Questions and answers on a minibinder for a carboxymuconolactone decarboxylase family protein

The target is a carboxymuconolactone decarboxylase family protein from Oceanospirillales; the sequence used may be one domain of it.

Target sequence: MLIKPADPARLPIWLRWFFIRQERTYGQMLQPALMWARKPSLFVLFASTWATLSRKKSPLAPSLRALVQVYVARLNWCEFCVDLNSLTLIQQAGGEDKLTELDNWQTSDSFTTNEKVALAWTKAMSETGCPVTPELRAELKEHFSDQQIMELTALISFQNMSARFNAALDLPAQGLCEMPKKAR

Starting minibinder, 65 residues: NMSLVELWTMIADGLAPTADPDDVAELKRLVAELDEAEDADDYSDEANRLRVESLSLIIRIIDNQ

Folding the sequences together gives this model.
Amino acid sequence: MLIKPADPARLPIWLRWFFIRQERTYGQMLQPALMWARKPSLFVLFASTWATLSRKKSPLAPSLRALVQVYVARLNWCEFCVDLNSLTLIQQAGGEDKLTELDNWQTSDSFTTNEKVALAWTKAMSETGCPVTPELRAELKEHFSDQQIMELTALISFQNMSARFNAALDLPAQGLCEMPKKAR
Amino acid sequence: NMSLVELWTMIADGLAPTADPDDVAELKRLVAELDEAEDADDYSDEANRLRVESLSLIIRIIDNQ
């Protein structure tokens, strides 16, 4: 890591309670969250954005969100993001098959039409110099409501920001997903 | 997954020992009202107002620490 994350023992108590809960969930404290915790108000904005995007009443299915997040992580070479989001994806029905076949998503039978459209949107948004075409925009509107498009686009944008932050600071994978790295 | 209400409730509880007790009480009230508003209509203007007010208050308390 380029810089040291916040020391959990020196955090304000309200931040320590968050990391105690995170440790119960994942078996360890997550280094990217500790990095954001170096500035507590930025941490709150960051954590609140993830909580909003992943809320129970989200218009996007949890499996679709996890799939898009893994794909952004792979496209940005964020080893931590791949690790965390692969764990989330494999907890969904059919998630292991989707993770295994993600490199071949265009022709794979493991993905629905809606999932392939979302992956195409993700690729166009994430790759530098890849234009978002009128044809892709039209296809997106055929498969998703306006609210789904707004929140899908926000999710992809925010995951790209998070992945770039983690990759730039050299935040490592933490062994969260037990799937082989080749499959991830 | 920690919801927004769960996250902000935990923050309010953790701020209580060191923050202005009136601010903590107001934050807890706003977050409890948000919980009810989200159950009623997640996209309502009331839910959105409570989100903005709660978040603004959290940030103000933290930045004053």

Every structure and every verdict below is computed by a model rather than measured at the bench, so whether any of these designs really binds is unknown.

1. Q: Two neighbors on the binder's third helix change. Ile62 rests against the target's Trp14 and Pro40, while Asp63 forms a salt bridge with the target's Lys39 and a hydrogen bond with its Ser41. What does Ile62Val + Asp63Glu do to the predicted strength of the complex?

A: Strengthens it, so this candidate becomes the running best. Val62 keeps both contacts and adds Ser41; Glu63 keeps its salt bridge and hydrogen bond and also rests on Ser41. Both swaps preserve the side chain's character, greasy for greasy and acid for acid, which probably helps. Neither can be credited alone.

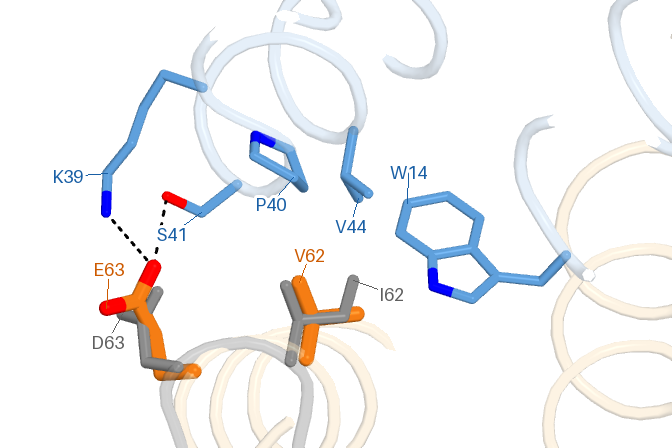
Close-up of Ile62Val + Asp63Glu, with the old side chains gray, the new ones orange and the target's Trp14, Lys39, Pro40, Ser41 and Val44 blue. In every panel, a dashed line is a polar contact in that particular model; a bond that most other predictions lack is treated as absent in the text.

2. Q: Asp13, on the binder's first helix, only grazes the target's Trp17. Asp39, on the second, hydrogen-bonds to the target's Lys57 through its backbone. Asp42, in the loop after it, contacts Arg55 and Lys57 and forms a salt bridge with Arg55. Would you keep the Asp13Asn + Asp39Tyr + Asp42Asn candidate or drop it?

A: Drop it; predicted binding suffers, and the running best stands. Asn13 gains firmer contact with Trp17, but Tyr39 has no lasting contact and Asn42 keeps only Lys57. The binder's Tyr43 also loses its contact with the target's Gln147. Removing negative charge beside Arg55 and Lys57 is a likely cause, though the three mutations can't be separated.

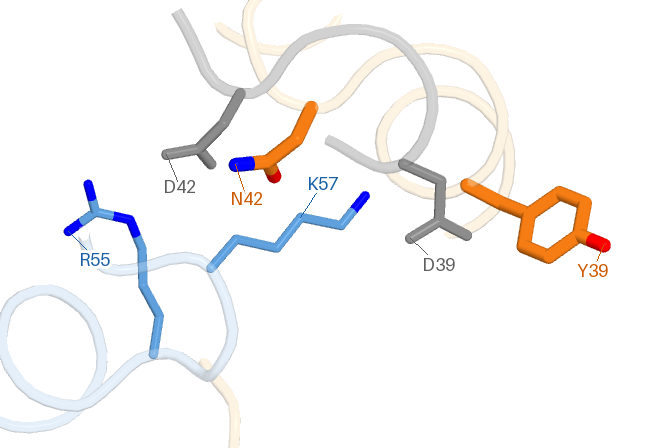
Close-up of Asp42Asn and Asp39Tyr, with the target's Arg55 and Lys57.

3. Q: Gly14, on the first helix, lightly touches the target's Ile13, Trp14 and Trp17. Val62, on the third, sits against Trp14, Pro40 and Ser41. How is predicted binding affected by Gly14Trp + Val62Glu?

A: Very negatively, and the running best is unchanged. The model finds no placement it trusts, so no new contacts can be read. One mutation puts the largest side chain where there was none, and the other puts a charge in a greasy spot. Either could plausibly do harm; the pair doesn't show which does.

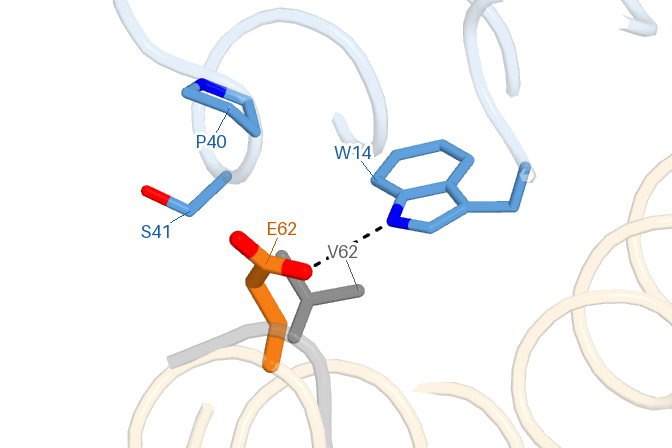
Close-up of Val62Glu, with the target's Trp14, Pro40 and Ser41.

4. Q: Asn1, at the binder's loose start, brushes the target's Tyr26 and Ser54. Tyr43, in the loop before the third helix, hydrogen-bonds to the target's Arg55 and Glu151 and lies against Gln147. What does Asn1Gln + Tyr43Asp do to the predicted strength of the complex?

A: Nothing notable, so the running best stays. Gln1 now hydrogen-bonds to Ser54, while Asp43 makes no lasting contact. Other binder residues lose contacts too: Trp8 with Ser48, Asp39 with Lys57 and Asp42 with part of Arg55's surface. The gain at position 1 may offset some of this, but the contacts alone don't explain so even a result.

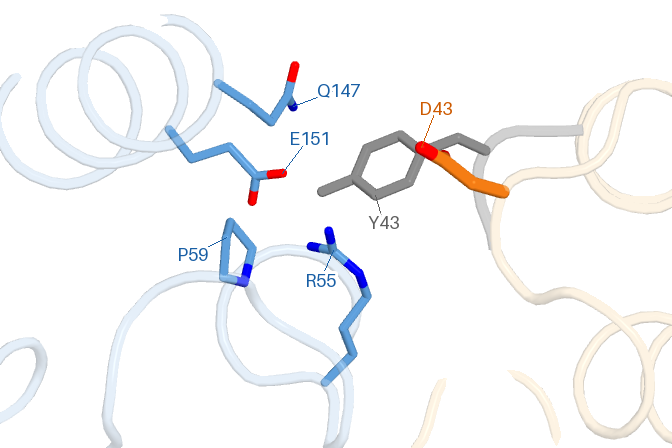
Close-up of Tyr43Asp, with the target's Arg55, Pro59, Gln147 and Glu151.

5. Q: Asn1 is changed again, with two others. Leu7, on the first helix, nestles against the target's Phe18 and Ala47. Asp42 holds Arg55 in a salt bridge and also contacts Lys57. Would you keep the Asn1Gln + Leu7Phe + Asp42Glu candidate or drop it?

A: Keep it; predicted binding improves, and this is the new running best. Phe7 reaches the target's Phe43 and Val44 as well as Phe18 and Ala47. Glu42 holds the same contacts as Asp42, and Gln1 merely grazes Ser54. Two hydrogen bonds vanish, from Asp39 to Lys57 and from Tyr43 to Glu151. The larger aromatic ring at position 7 probably covers more greasy surface, but the gain belongs to the trio.

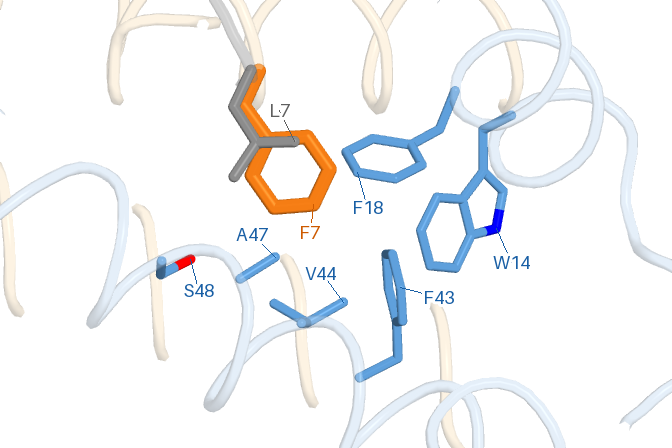
Close-up of Leu7Phe, with the target's Trp14, Phe18, Phe43, Val44, Ala47 and Ser48.

6. Q: Gln1 skims the target's Ser54, and Glu6, on the first helix, skims Arg21. Glu63, on the third, pairs with Lys39 and hydrogen-bonds to Ser41. How is predicted binding affected by Gln1Arg + Glu6Ala + Glu63Trp?

A: Very negatively; the running best holds. The model can't settle on a placement, so there are no contacts to compare. Together the mutations remove two negative charges and add a positive one, a poor trade near the target's Arg21 and Lys39. That is an inference about the set, not about any one member.

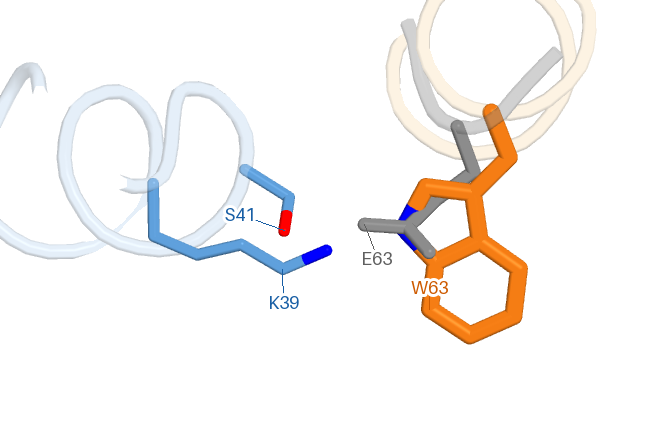
Close-up of Glu63Trp, the variant laid onto the earlier design's pose, with the target's Lys39 and Ser41.

7. Q: Met2, in the opening loop, leans on the target's Arg21. Tyr43 hydrogen-bonds to Arg55. Ile59, on the third helix, sits against Ser41, Val44 and Leu45. What does Met2Leu + Tyr43Leu + Ile59Leu do to the predicted strength of the complex?

A: Nothing notable, and the running best remains. Leu2 touches Phe18 as well as Arg21, Leu59 keeps all three of its partners, and Leu43 loses its hold on the target. Leucine is about as greasy as methionine or isoleucine, which may be why positions 2 and 59 accept it here.

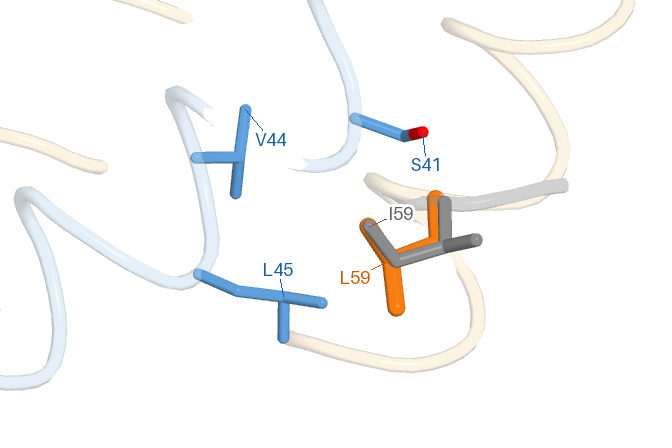
Close-up of Ile59Leu, with the target's Ser41, Val44 and Leu45.

8. Q: Gln1 skims the target's Ser54, Asp13 rests on Trp17, and Glu38, on the second helix, lightly touches Lys57. Would you keep the Gln1Glu + Asp13Gln + Glu38Asp candidate or drop it?

A: Either way; predicted binding doesn't shift, so the running best is retained. Glu1 hydrogen-bonds to Ser54, and the backbones of Asp38 and Asp39 both hydrogen-bond to Lys57, while Gln13 is left with only a faint touch on Trp17. These small gains and losses may simply cancel.

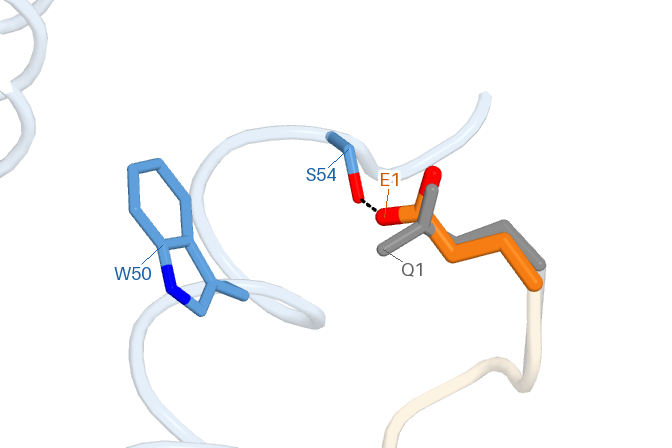
Close-up of Gln1Glu, with the target's Trp50 and Ser54.

9. Q: Val62 returns, this time by itself. It sits against the target's Trp14, Pro40 and Ser41. How is predicted binding affected by Val62Met?

A: Very negatively, so the running best stands. Oddly, Met62 keeps all three contacts and adds Val44, and the binder's Ile11 gains Val44 too. Yet neighboring binder residues lose out: Leu15 leaves Trp14, Ile58 leaves Val44, and Glu63 no longer rests on Ser41. Methionine is longer than valine and may crowd them, though the contacts hardly account for so large a drop.

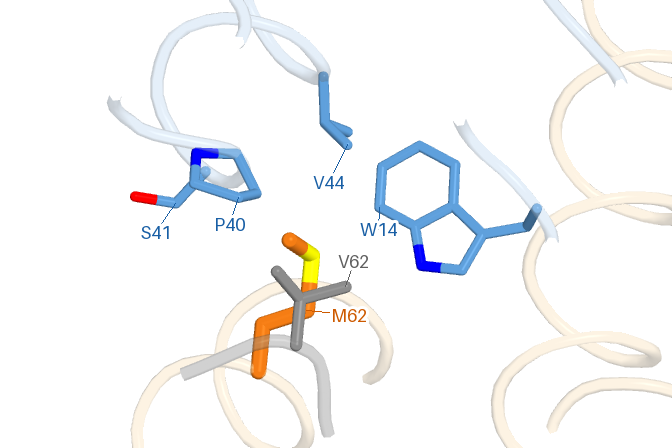
Close-up of Val62Met, with the target's Trp14, Pro40, Ser41 and Val44.

10. Q: Leu4, near the start of the first helix, fits against the target's Ser48 and Ala51. What does Leu4Phe do to the predicted strength of the complex?

A: Weakens it badly; the running best is untouched. Phe4 manages only faint contact with Ser48, Ala51 and Thr52. All three are small residues, and the bulkier ring probably can't settle among them as leucine does.

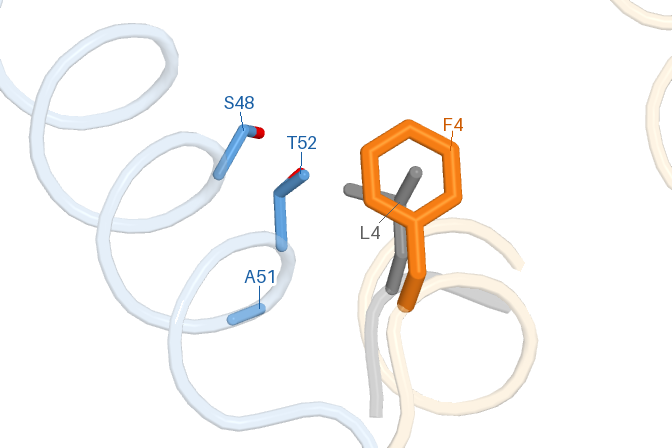
Close-up of Leu4Phe, with the target's Ser48, Ala51 and Thr52.

11. Q: Leu55, on the third helix, rests on the target's Leu45. Glu63, farther along, forms a salt bridge with Lys39 and hydrogen-bonds to Ser41. Would you keep the Leu55Trp + Glu63Ser candidate or drop it?

A: Drop it; predicted binding suffers greatly, and the running best carries on. Trp55 makes no lasting contact, Ser63 scarcely reaches Ser41, and the binder's Glu42 loses its packing against Arg55. Serine carries no charge to offer Lys39, which is one likely cost, but the share owed to each mutation is unknown.

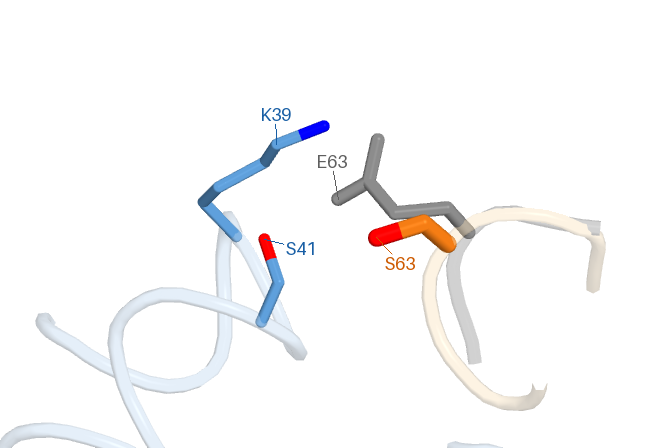
Close-up of Glu63Ser, with the target's Lys39 and Ser41.

12. Q: Met10, midway along the first helix, lies against the target's Trp17 and Phe18. How is predicted binding affected by Met10Glu?

A: Negatively, and the running best stays put. Glu10 gains a salt bridge with the target's Arg21, and the binder's Ile11 picks up Val44, but the contacts with Trp17 and Phe18 are gone. The new charge pairing apparently doesn't repay the lost greasy contact.

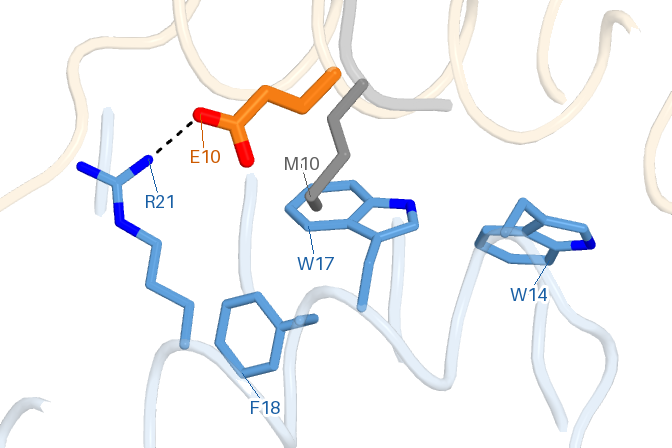
Close-up of Met10Glu, with the target's Trp14, Trp17, Phe18 and Arg21.

13. Q: Pro17, in the loop after the first helix, has no lasting contact with the target. What does Pro17Glu do to the predicted strength of the complex?

A: Nothing notable, so the running best is kept. Glu17 has no lasting contact either. A position that stays clear of the target would be expected to tolerate such a change.

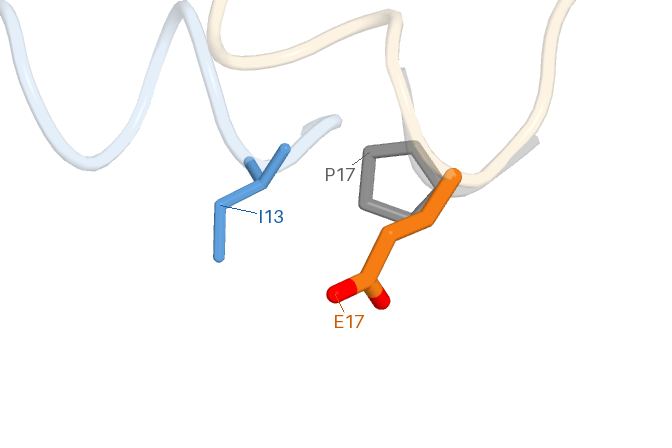
Close-up of Pro17Glu, with the target's Ile13.

14. Q: Met2 leans on the target's Arg21, Leu4 sits against Ser48 and Ala51, and Glu42 forms a salt bridge with Arg55 while also touching Lys57. Would you keep the Met2Trp + Leu4Lys + Glu42Trp candidate or drop it?

A: Drop it; predicted binding suffers, and the running best survives. Trp2 contacts both Phe18 and Arg21, but Lys4 only brushes Ala51 and Thr52, and Trp42 keeps Arg55 without the salt bridge. Giving up the acid beside Arg55 probably costs something, though the blame may be shared.

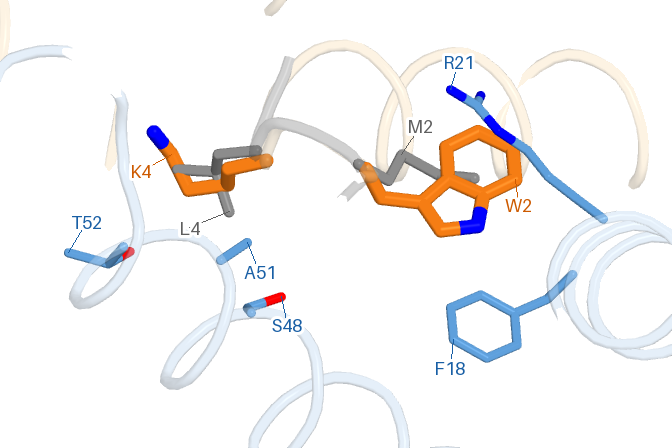
Close-up of Met2Trp and Leu4Lys, with the target's Phe18, Arg21, Ser48, Ala51 and Thr52.

15. Q: Tyr43, which hydrogen-bonds to the target's Arg55, now changes alone. How is predicted binding affected by Tyr43Asn?

A: It isn't, really, and the running best remains in place. Asn43 makes no lasting contact, and the binder's Glu42 loses its packing against Arg55. The model seems to place little weight on the tyrosine's hydrogen bond.

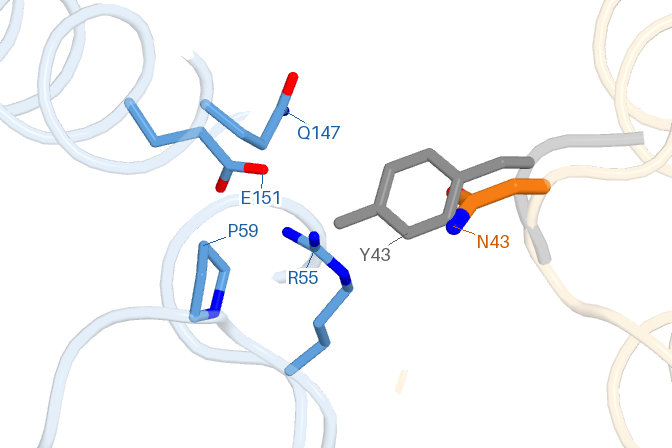
Close-up of Tyr43Asn, with the target's Arg55, Pro59, Gln147 and Glu151.

16. Q: Ile11 and Leu15, one turn apart on the first helix, both press on the target's Trp14. What does Ile11Thr + Leu15Val do to the predicted strength of the complex?

A: Weakens it severely; the running best is unaltered. Thr11 and Val15 both still touch Trp14, so the contacts don't explain the size of the fall. Both side chains are smaller, and threonine is more polar, so the greasy cover over the tryptophan may be thinner.

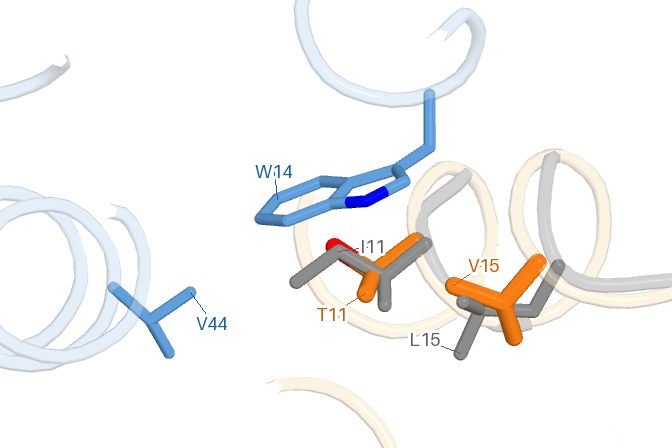
Close-up of Ile11Thr + Leu15Val, with the target's Trp14 and Val44.

17. Q: Ile61, on the third helix, has no lasting contact with the target. Would you keep the Ile61Leu candidate or drop it?

A: Keep it; predicted binding improves, and this becomes the running best. Leu61 doesn't touch the target either. Elsewhere on the binder, Met2 gains Phe18 and Asp39 regains its backbone hydrogen bond to Lys57, while Leu15 loses Trp14 and Glu63 loses its salt bridge with Lys39. This mixed exchange doesn't explain the gain.

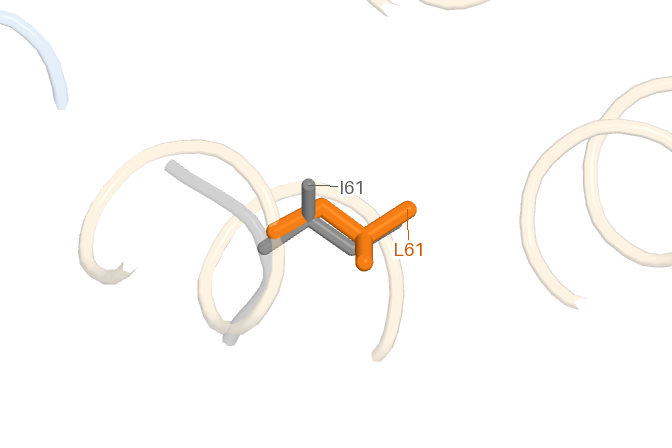
Close-up of Ile61Leu, where no target residue is close enough to be drawn.

18. Q: Phe7 touches the target's Trp14, Phe18, Phe43, Val44 and Ala47. Gly14 grazes Ile13, Trp14 and Trp17, and Tyr43 hydrogen-bonds to Arg55 and lies against Gln147. How is predicted binding affected by Phe7Val + Gly14Met + Tyr43His?

A: Very negatively. The model finds no placement it trusts, so the new contacts are unknown. Valine is much smaller than phenylalanine and would probably cover less of the greasy patch, but the three changes can't be told apart.

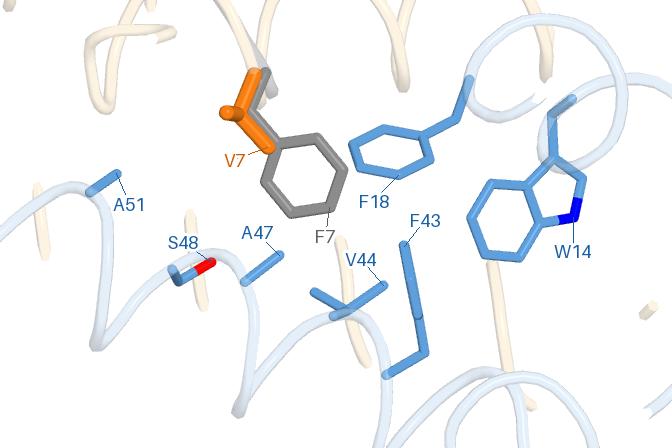
Close-up of Phe7Val, with the target's Trp14, Phe18, Phe43, Val44, Ala47, Ser48 and Ala51.

The overall best is therefore the Ile61Leu candidate, which also carries Asn1Gln, Leu7Phe, Asp42Glu, Ile62Val and Asp63Glu. It is predicted to bind far better than the starting design, in a confidently modelled pose.

Final design: QMSLVEFWTMIADGLAPTADPDDVAELKRLVAELDEAEDADEYSDEANRLRVESLSLIIRLVENQ

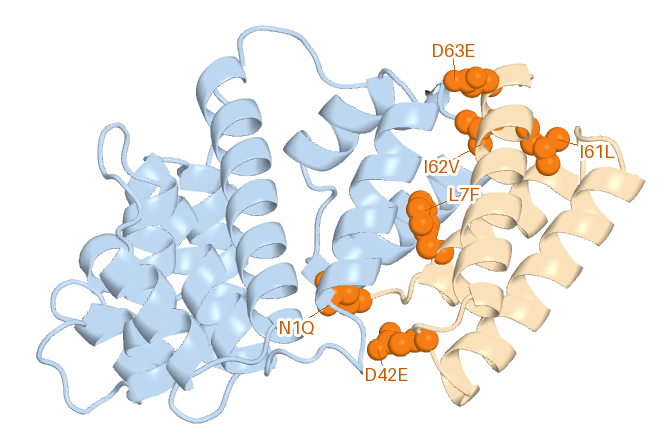
The whole final complex, target pale blue and binder pale orange, with the side chains that differ from the start as orange spheres.

What does this target want from a binder? The predictions favor a greasy face on the first and third helices, set against the target's Trp14, Trp17, Phe18, Val44 and Leu45. Position 10 should stay greasy, and position 4 favors leucine over the bulkier phenylalanine. Position 62 suits valine; methionine fares far worse there. Phenylalanine at 7, isoleucine at 11 and leucine at 15 and 55 look worth keeping, though they were only tested alongside other changes.

Around that core, the predictions favor acids facing the target's basic residues: glutamate at 42 near Arg55 and at 63 near Lys39 and Ser41. This too rests on combined mutations, and the final design does without the Lys39 salt bridge. Position 14 is best left as glycine, since both candidates with a large side chain there did far worse, again in company. Positions 17 and 43 look forgiving: Tyr43Asn alone changes little, despite the lost hydrogen bond. Finally, Ile61Leu is a reminder that a residue away from the interface can matter for reasons the contacts don't reveal.